Client: How does a small protein hold on to a site that mixes greasy side chains, polar backbone and positive charges? My target is the DDE-type integrase/transposase/recombinase from Flavobacterium sp. J372, possibly just one domain of it, and I have a 66-residue minibinder.

The target sequence is: MKKLGLVSKLSTSNKSKYSSPFIPYNPCIFPNILNRQFNAEKPDQVWVSAITSIQTVTGLLFLTIIMDLYDRNIIGWSLSDRLMIKETSMPAWEMAVQDRTIKKELLFHSDRGPQYANKAFTRKLASYKCIKRSMSRKGNYLDNAIPRNFFTSLKSELVQSDDPVTKKQIEEALIASSRNCSK

The starting binder is: DVLDMLEFFAAVFPDDEAVQRQLRRLQRAERTGENYDEVRRAAKRMLRRLRRLAYGDDEDDEFDDD

Structure prediction before any mutation:
């Protein structure tokens, strides 16, 4: 009898749990369509989004950005002391669409976080009918490297001063990174 | 899903070595099956702390869908 097979079957059972035929469908999770093709040919073809934390004099803030891959311009952002969808992804989106008209198919890429993988945000983006969603694969941080690299650069710039980081300094840096397209 | 949430928080806290280490442990445990229950429980404890830090006491906003 296969005692080694029993251990293998137990391992297979664990893997079978992950490969069961009825993995719950989540309509707010999307495949990785961007596939690390980080160069767009025209404005408003590919937008990427991410969230990071920043320690400030008044406490921890969460920065959400939306970036156009064509020129790496920050076209929407939000700062909040909480990660609520209504304080993060939704306000950043609303800022981006104030100055941008989505006329053609747009690929919106993010990680799989709850601020992006939720019904309210998914419904908002679906209302445009021309938006495709893309998300990083599990365990593949490089699938969303460009906005993460922006955060690294921003944080490096903010800490060059001897002064503690303030919310106002973050806002000023984001405004400087929001180039002159239509705003 | 615990791995998805920890991946998200690791991206939000890229400079937090404890979070990064816990993510690597969970990824390894998911791949190998070794110490999976122990590593998953530790990841869930970290997620509770991170959620409290990030959301405070207002849980309703996280689940707001019209």
């Amino acid at each position: 009898m296969k005692k080694l097979g029993l251990v293998s079957k137990l391992s297979t059972s664990n893997k079978s749990k992950y490969s069961s035929p009825f993995i719950p469908y989540n309509p707010c999770i999307f495949p990785n369509i961007l596939n690390r093709q980080f160069n767009a040919e025209k404005p408003d073809q590919v937008w990427v989004s991410a969230i990071t934390s920043i320690q400030t004099v008044t406490g921890l803030l969460f920065l959400t950005i939306i970036m156009d891959l064509y020129d790496r311009n920050i076209i929407g952002w939000s700062l909040s002391d909480r990660l609520m969808i209504k304080e993060t992804s939704m306000p950043a989106w609303e800022m981006a669409v104030q100055d941008r008209t989505i006329k053609k198919e747009l690929l919106f890429h993010s990680d799989r976080g709850p601020q992006y993988a939720n019904k309210a945000f998914t419904r908002k983006l679906a209302s445009y009918k021309c938006i495709k969603r893309s998300m990083s694969r599990k365990g593949n941080y490089l699938d969303n490297a460009i906005p993460r690299n922006f955060f690294t650069s921003l944080k490096s710039e903010l800490v060059q001063s001897d002064d503690p980081v303030t919310k106002k300094q973050i806002e000023e840096a984001l405004i400087a990174s929001s180039r002159n397209c239509s705003k | 899903d615990v791995l998805d949430m920890l991946e998200f928080f690791a991206a939000v806290f890229p400079d937090d070595e404890a979070v990064q280490r816990q993510l690597r442990r969970l990824q390894r445990a998911e791949r190998t099956g070794e110490n999976y229950d122990e590593v998953r429980r530790a990841a869930k404890r970290m997620l509770r702390r991170l959620r409290r830090l990030a959301y405070g006491d207002d849980e309703d906003d996280e689940f707001d869908d019209d």

Consultant: It has to cover the hydrophobic surface without stranding polar groups. All the structures and outcomes we discuss are computed, with no measured affinity behind them. Each variant is built on the running best and compared with it.

Client: What does p.Phe8Leu do, in the binder's first helix?

Consultant: It is expected to make a stronger binder, and becomes the running best. Phe8 lay against target Leu83, Gly113, Pro114 and Gln115. The smaller leucine meets Arg112 and Gly113 as the binder shifts. The new placement may help, but the contacts alone don't explain the gain.

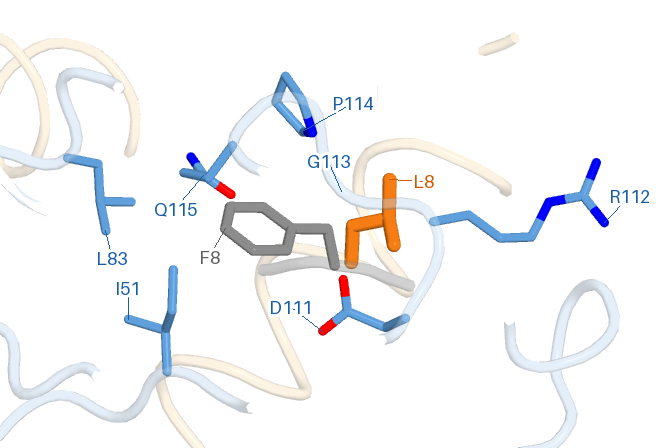
Binder p.Phe8Leu near target Arg112, Gly113 and Pro114, with the old side chain gray, the new one orange and target residues blue. Here and below, any dashes link polar atoms that lie close in one sampled model; only those that persist from model to model count as bonds in the text.

Client: What about p.Tyr55Asp + p.Glu62Phe + p.Phe63Leu, in the third and fourth helices?

Consultant: Expect a much weaker binder, with no reliable placement. Tyr55 covered target Leu83 and Met84 and hydrogen-bonded to Gln115, while binder Glu62 and Phe63 contributed little contact. A short, charged aspartate probably suits that greasy patch poorly, though the mutations aren't separated.

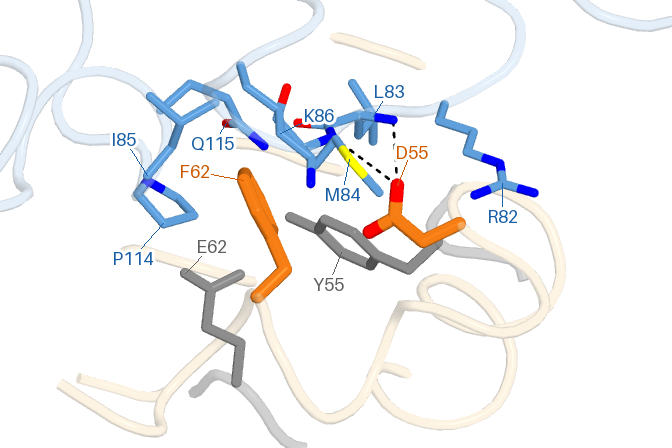
Binder p.Tyr55Asp + p.Glu62Phe near target Leu83, Met84 and Gln115.

Client: And p.Phe13Asn + p.Ala54Lys?

Consultant: This is predicted to be a far weaker binder, and its position is uncertain. Phe13, in the loop after the first helix, rested on target Ser53, Leu60 and Phe62. Ala54, in the third helix, nestled against target Leu83 with a backbone hydrogen bond. Both mutations put polar groups at hydrophobic contacts, so either could be responsible.

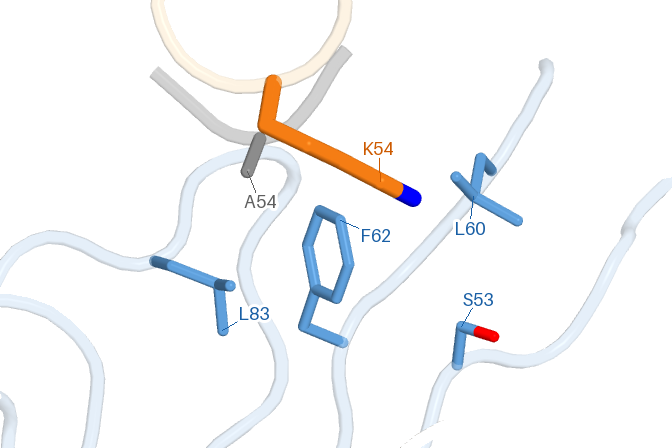
Binder p.Ala54Lys, overlaid on the earlier pose, near target Phe62 and Leu83.

Client: How does p.Pro14Phe + p.Tyr55Phe fare?

Consultant: A much weaker binder is expected. Loop residue Pro14 only grazed target Thr52 and Lys155, whereas phenylalanine reaches Arg148 and Phe151. Phe55 keeps target Leu83 and Met84 but lacks the hydroxyl that bonded to Gln115. The binder shifts, its Phe9 and Val12 gain hydrophobic contacts, and its Asp4 loses packing against target Lys138. Added greasy contact evidently guarantees nothing.

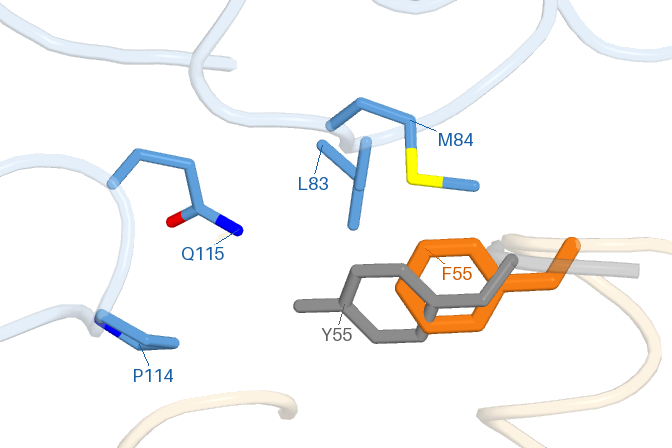
Binder p.Tyr55Phe near target Leu83, Met84 and Gln115.

Client: What happens with p.Ala54Val + p.Tyr55Phe + p.Phe63Met?

Consultant: The model cannot place it convincingly and predicts a far weaker binder. Branched valine may crowd the backbone bond to target Leu83, and the hydroxyl for Gln115 is again missing. Binder Phe63 had no consistent partner to lose.

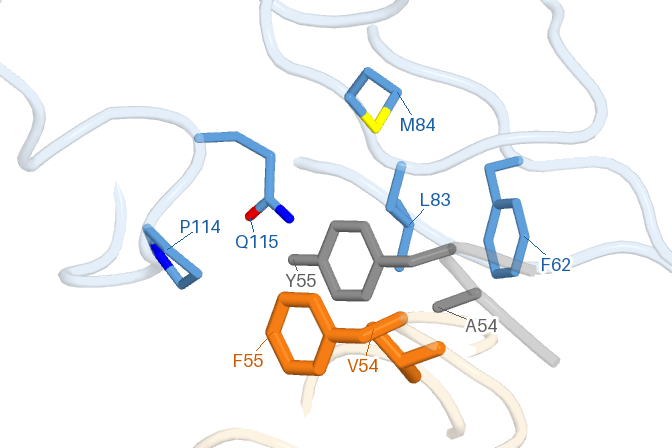
Binder p.Ala54Val + p.Tyr55Phe near target Phe62, Leu83 and Gln115.

Client: And p.Phe13Glu + p.Asp15Arg, both in the loop?

Consultant: That should be a much weaker binder, with no dependable pose. Asp15 formed a salt bridge with target Lys155, which arginine would tend to repel. Glutamate, meanwhile, replaces the ring against target Leu60 and Phe62 with a charge that is costly to bury.

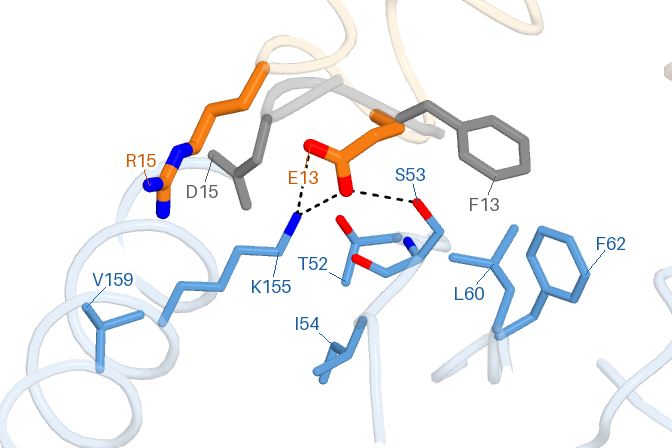
Binder p.Phe13Glu + p.Asp15Arg near target Leu60, Phe62 and Lys155.

Client: What is the forecast for p.Tyr55Met + p.Phe63Trp?

Consultant: A weaker binder. Met55 keeps target Leu83 but loses Met84 and the Gln115 bond. In the shifted pose, binder Trp63 and Leu8 reach target Pro114, Leu8 leaves Arg112, and binder Asp1 pairs with Lys138. These gains apparently don't make up for the losses.

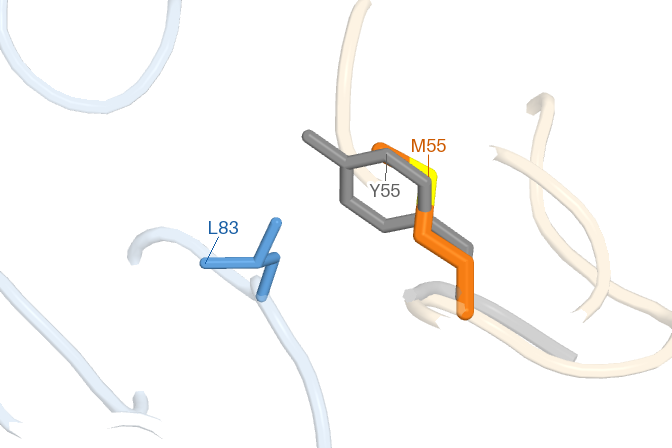
Binder p.Tyr55Met beside target Leu83, with the old binder overlaid on the new pose.

Client: How about p.Phe13Val + p.Tyr55Leu + p.Asp58Trp?

Consultant: It is expected to be a far weaker binder, and no trustworthy complex emerges. Asp58, in the loop after the third helix, had no stable partner in the running best. The other mutations shrink the rings covering target Phe62 and Leu83, suggesting that hydrophobicity without the shape is insufficient.

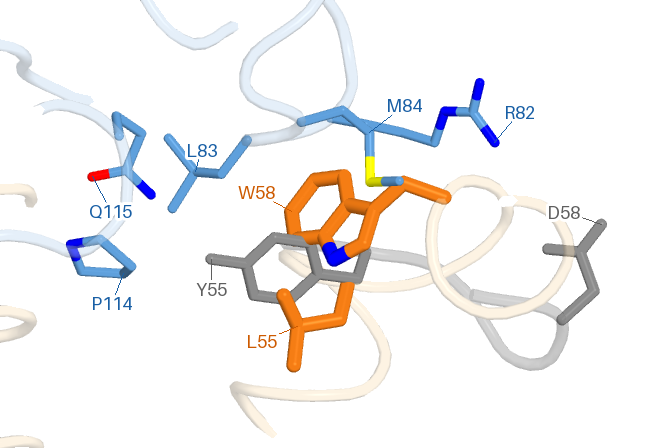
Binder p.Tyr55Leu + p.Asp58Trp, overlaid on the earlier pose, near target Arg82, Leu83 and Met84.

Client: And p.Leu8His + p.Val12His + p.Ala54Ile?

Consultant: The prediction is a much weaker binder whose placement is unresolved. Val12, ending the first helix, sat against target Thr52 and Phe62 while its backbone bonded to Ser53. Histidine there and isoleucine at 54 could each crowd a backbone bond. His8 also brings a polar ring to where leucine met target Arg112 and Gly113.

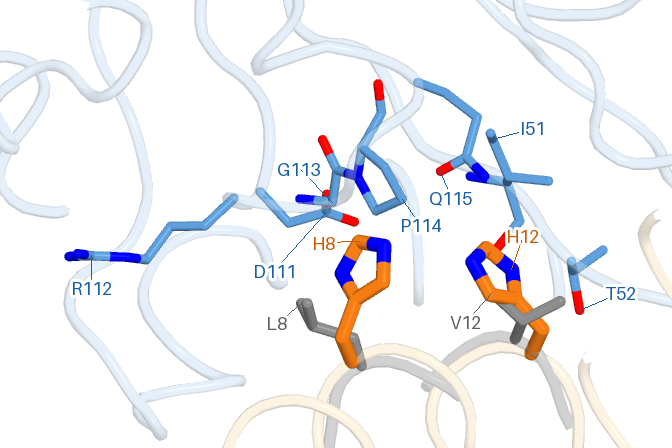
Binder p.Leu8His + p.Val12His, overlaid on the earlier pose, near target Thr52, Arg112 and Gly113.

Client: What comes of p.Met5Glu + p.Asp58Lys + p.Glu59Ala?

Consultant: This one is expected to be a stronger binder, so all three mutations enter the running best. Position 5, in the first helix, has no regular partner before or after. Lys58 now brushes target Met84, while position 59, in the fourth helix, stops doing so. The binder shifts and its Val12 gains target Leu83. That may help, but these small differences don't single out a cause.

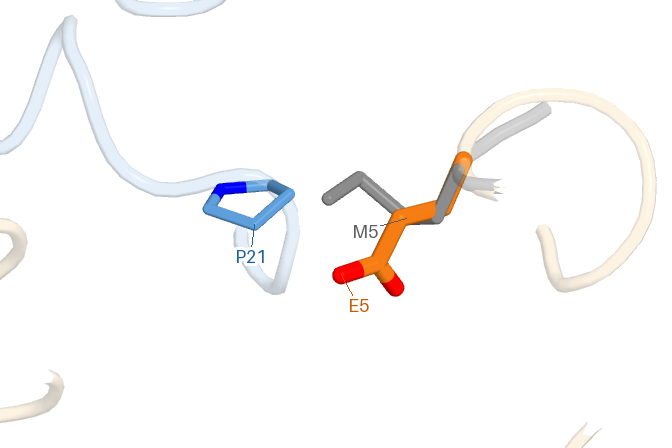
Binder p.Met5Glu near target Pro21.

Client: What about p.Asp4Asn + p.Val12Ile + p.Asp15Ala?

Consultant: We expect a far weaker binder. Asn4, in the first helix, still touches target Lys138 but cannot form the salt bridge, and Ala15 loses the one to Lys155. Ile12 keeps its backbone bonds and adds packing against target Ile51 and Ser53. The lost charge pairs are a plausible cause, though crowding by isoleucine is possible.

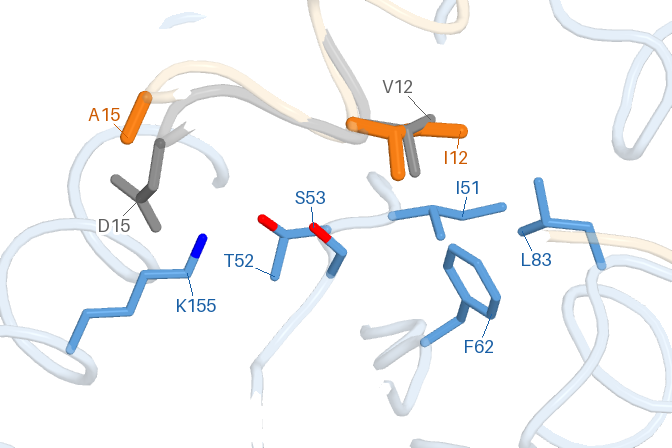
Binder p.Val12Ile + p.Asp15Ala near target Ile51, Ser53, Phe62 and Lys155.

Client: And p.Val12Gln + p.Arg51Trp?

Consultant: A much weaker binder is predicted, without a settled pose. Glutamine brings a longer, polar side chain to where valine fitted against target Thr52, Phe62 and Leu83. Arg51, in the third helix, lay against target Phe22, and a rigid tryptophan may not fit there.

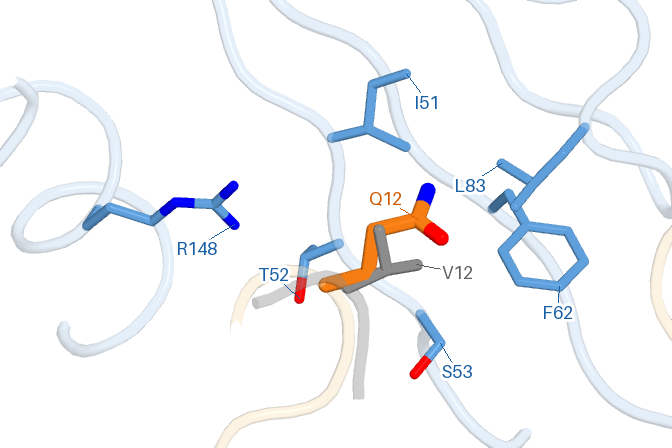
Binder p.Val12Gln, overlaid on the earlier pose, near target Thr52, Phe62 and Leu83.

Client: How does p.Asp15Asn + p.Ala54Asn + p.Asp66Glu compare?

Consultant: It comes out as a far weaker binder in the prediction, with its location in doubt. Asn15 lacks the charge for target Lys155, and Asn54 adds polar bulk beside Leu83. The terminal Asp66 only skimmed target Arg123, so that conservative mutation seems the least likely cause.

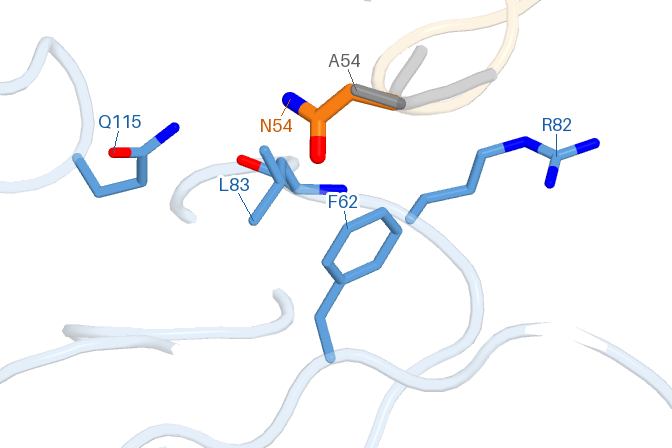
Binder p.Ala54Asn, overlaid on the earlier pose, near target Phe62 and Leu83.

Client: What does p.Asp4His + p.Leu8Met + p.Leu53Asn give?

Consultant: It is expected to give a much weaker binder. His4 trades the salt bridge with target Lys138 for packing and a backbone hydrogen bond at Arg112. Met8 meets Gly113 and Pro114 instead of Arg112 and Gly113. Binder position 53, in the third helix, makes only glancing contact either way. As the pose moves, binder Val12 swaps target Leu83 for Ile51. Losing the charge pair may matter, but it isn't isolated.

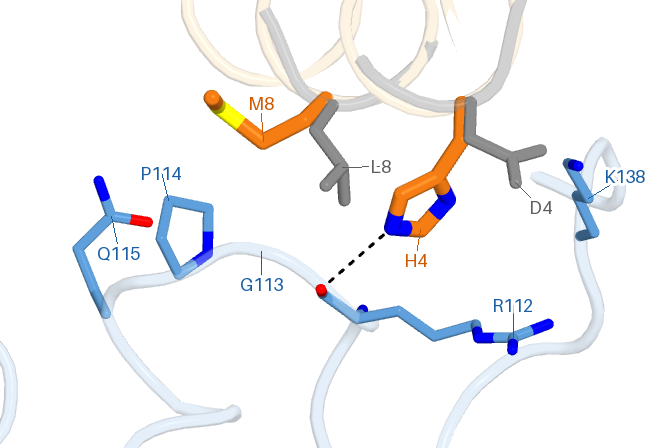
Binder p.Asp4His + p.Leu8Met near target Arg112, Pro114 and Lys138, with the old binder overlaid on the new pose.

Client: And p.Val12Met + p.Phe13Gln?

Consultant: Expect a far weaker binder that the model cannot position reliably. Both original residues touched target Phe62. Replacing a compact valine and a flat ring with flexible chains probably spoils that fit, perhaps along with the backbone bonds to target Ser53.

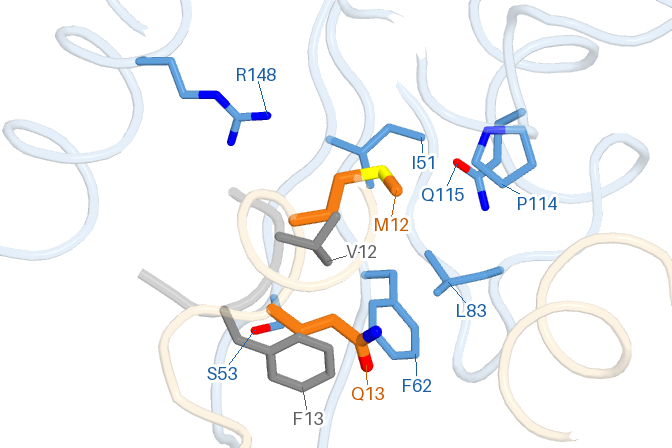
Binder p.Val12Met + p.Phe13Gln near target Ser53, Phe62 and Leu83.

Client: What about p.Leu8Phe + p.Pro14Asp?

Consultant: The pair is expected to make a stronger binder and becomes the running best. Where proline hardly made contact, Asp14 hydrogen-bonds to target Thr52 and forms a salt bridge with Lys155. The restored Phe8 leaves target Arg112 and spreads over Phe22, Leu83, Gly113, Pro114 and Gln115. Binder Glu5 also reaches Phe22 in the shifted pose. Since leucine was favored earlier, either the preference at 8 depends on context or Asp14 supplies the gain.

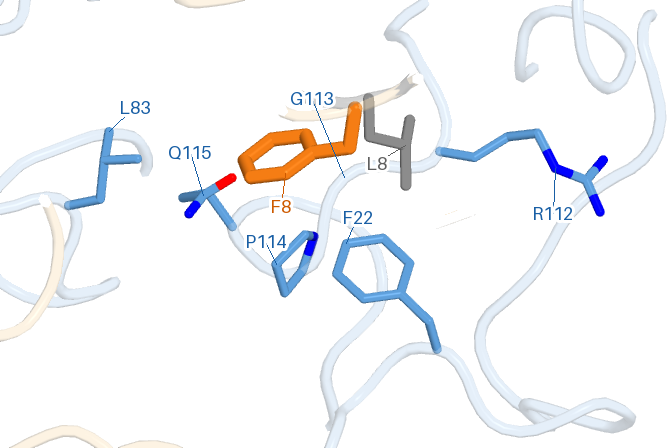
Binder p.Leu8Phe near target Phe22, Leu83, Pro114 and Gln115.

Client: And p.Phe13Gln alone?

Consultant: That is predicted to be a weaker binder. Glutamine only skims target Ser53 and Leu60 and loses Phe62, although binder Ala54 picks up contact with Phe62. This mutation is isolated, so it directly supports keeping the ring, probably for its broad hydrophobic face.

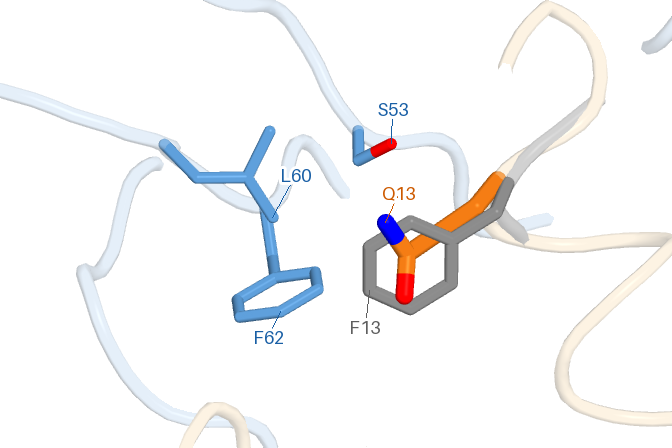
Binder p.Phe13Gln near target Ser53, Leu60 and Phe62.

Client: Which design is best overall?

Consultant: The one carrying p.Met5Glu + p.Pro14Asp + p.Asp58Lys + p.Glu59Ala, with Phe8 back as it began. It is expected to be a much stronger binder than the start, and its interface is modelled with confidence.

Its sequence is: DVLDELEFFAAVFDDDEAVQRQLRRLQRAERTGENYDEVRRAAKRMLRRLRRLAYGDKADDEFDDD

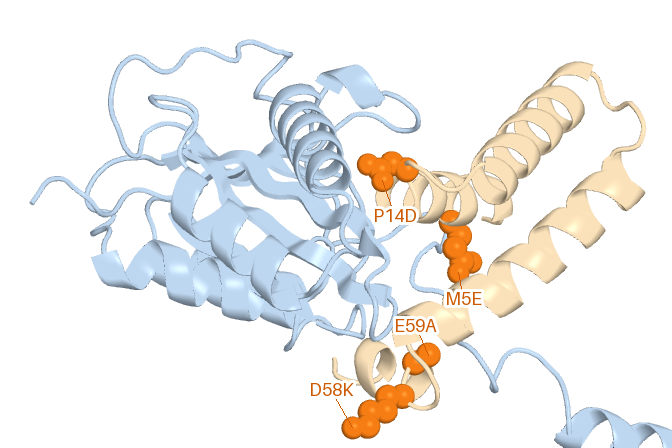
The whole final complex, with the target pale blue, the binder pale orange and side chains that differ from the start as orange spheres.

Client: So what does this target want from a binder?

Consultant: The predictions favor a closely fitted hydrophobic center. Binder Phe13 covers target Leu60 and Phe62, and Tyr55 covers Leu83 and Met84 while bonding to Gln115. Compact Val12 and Ala54 accompany backbone bonds to target Ser53 and Leu83. Position 8 takes leucine or phenylalanine, depending on its surroundings.

Around that center, they favor acids facing the target's lysines: binder Asp4 for Lys138, and Asp14 and Asp15 for Lys155. They disfavor removing those charges, enlarging binder positions 12 or 54, and replacing Phe13 or Tyr55. Of these warnings, only the one about Phe13 rests on a lone mutation; the rest are inferred from combinations.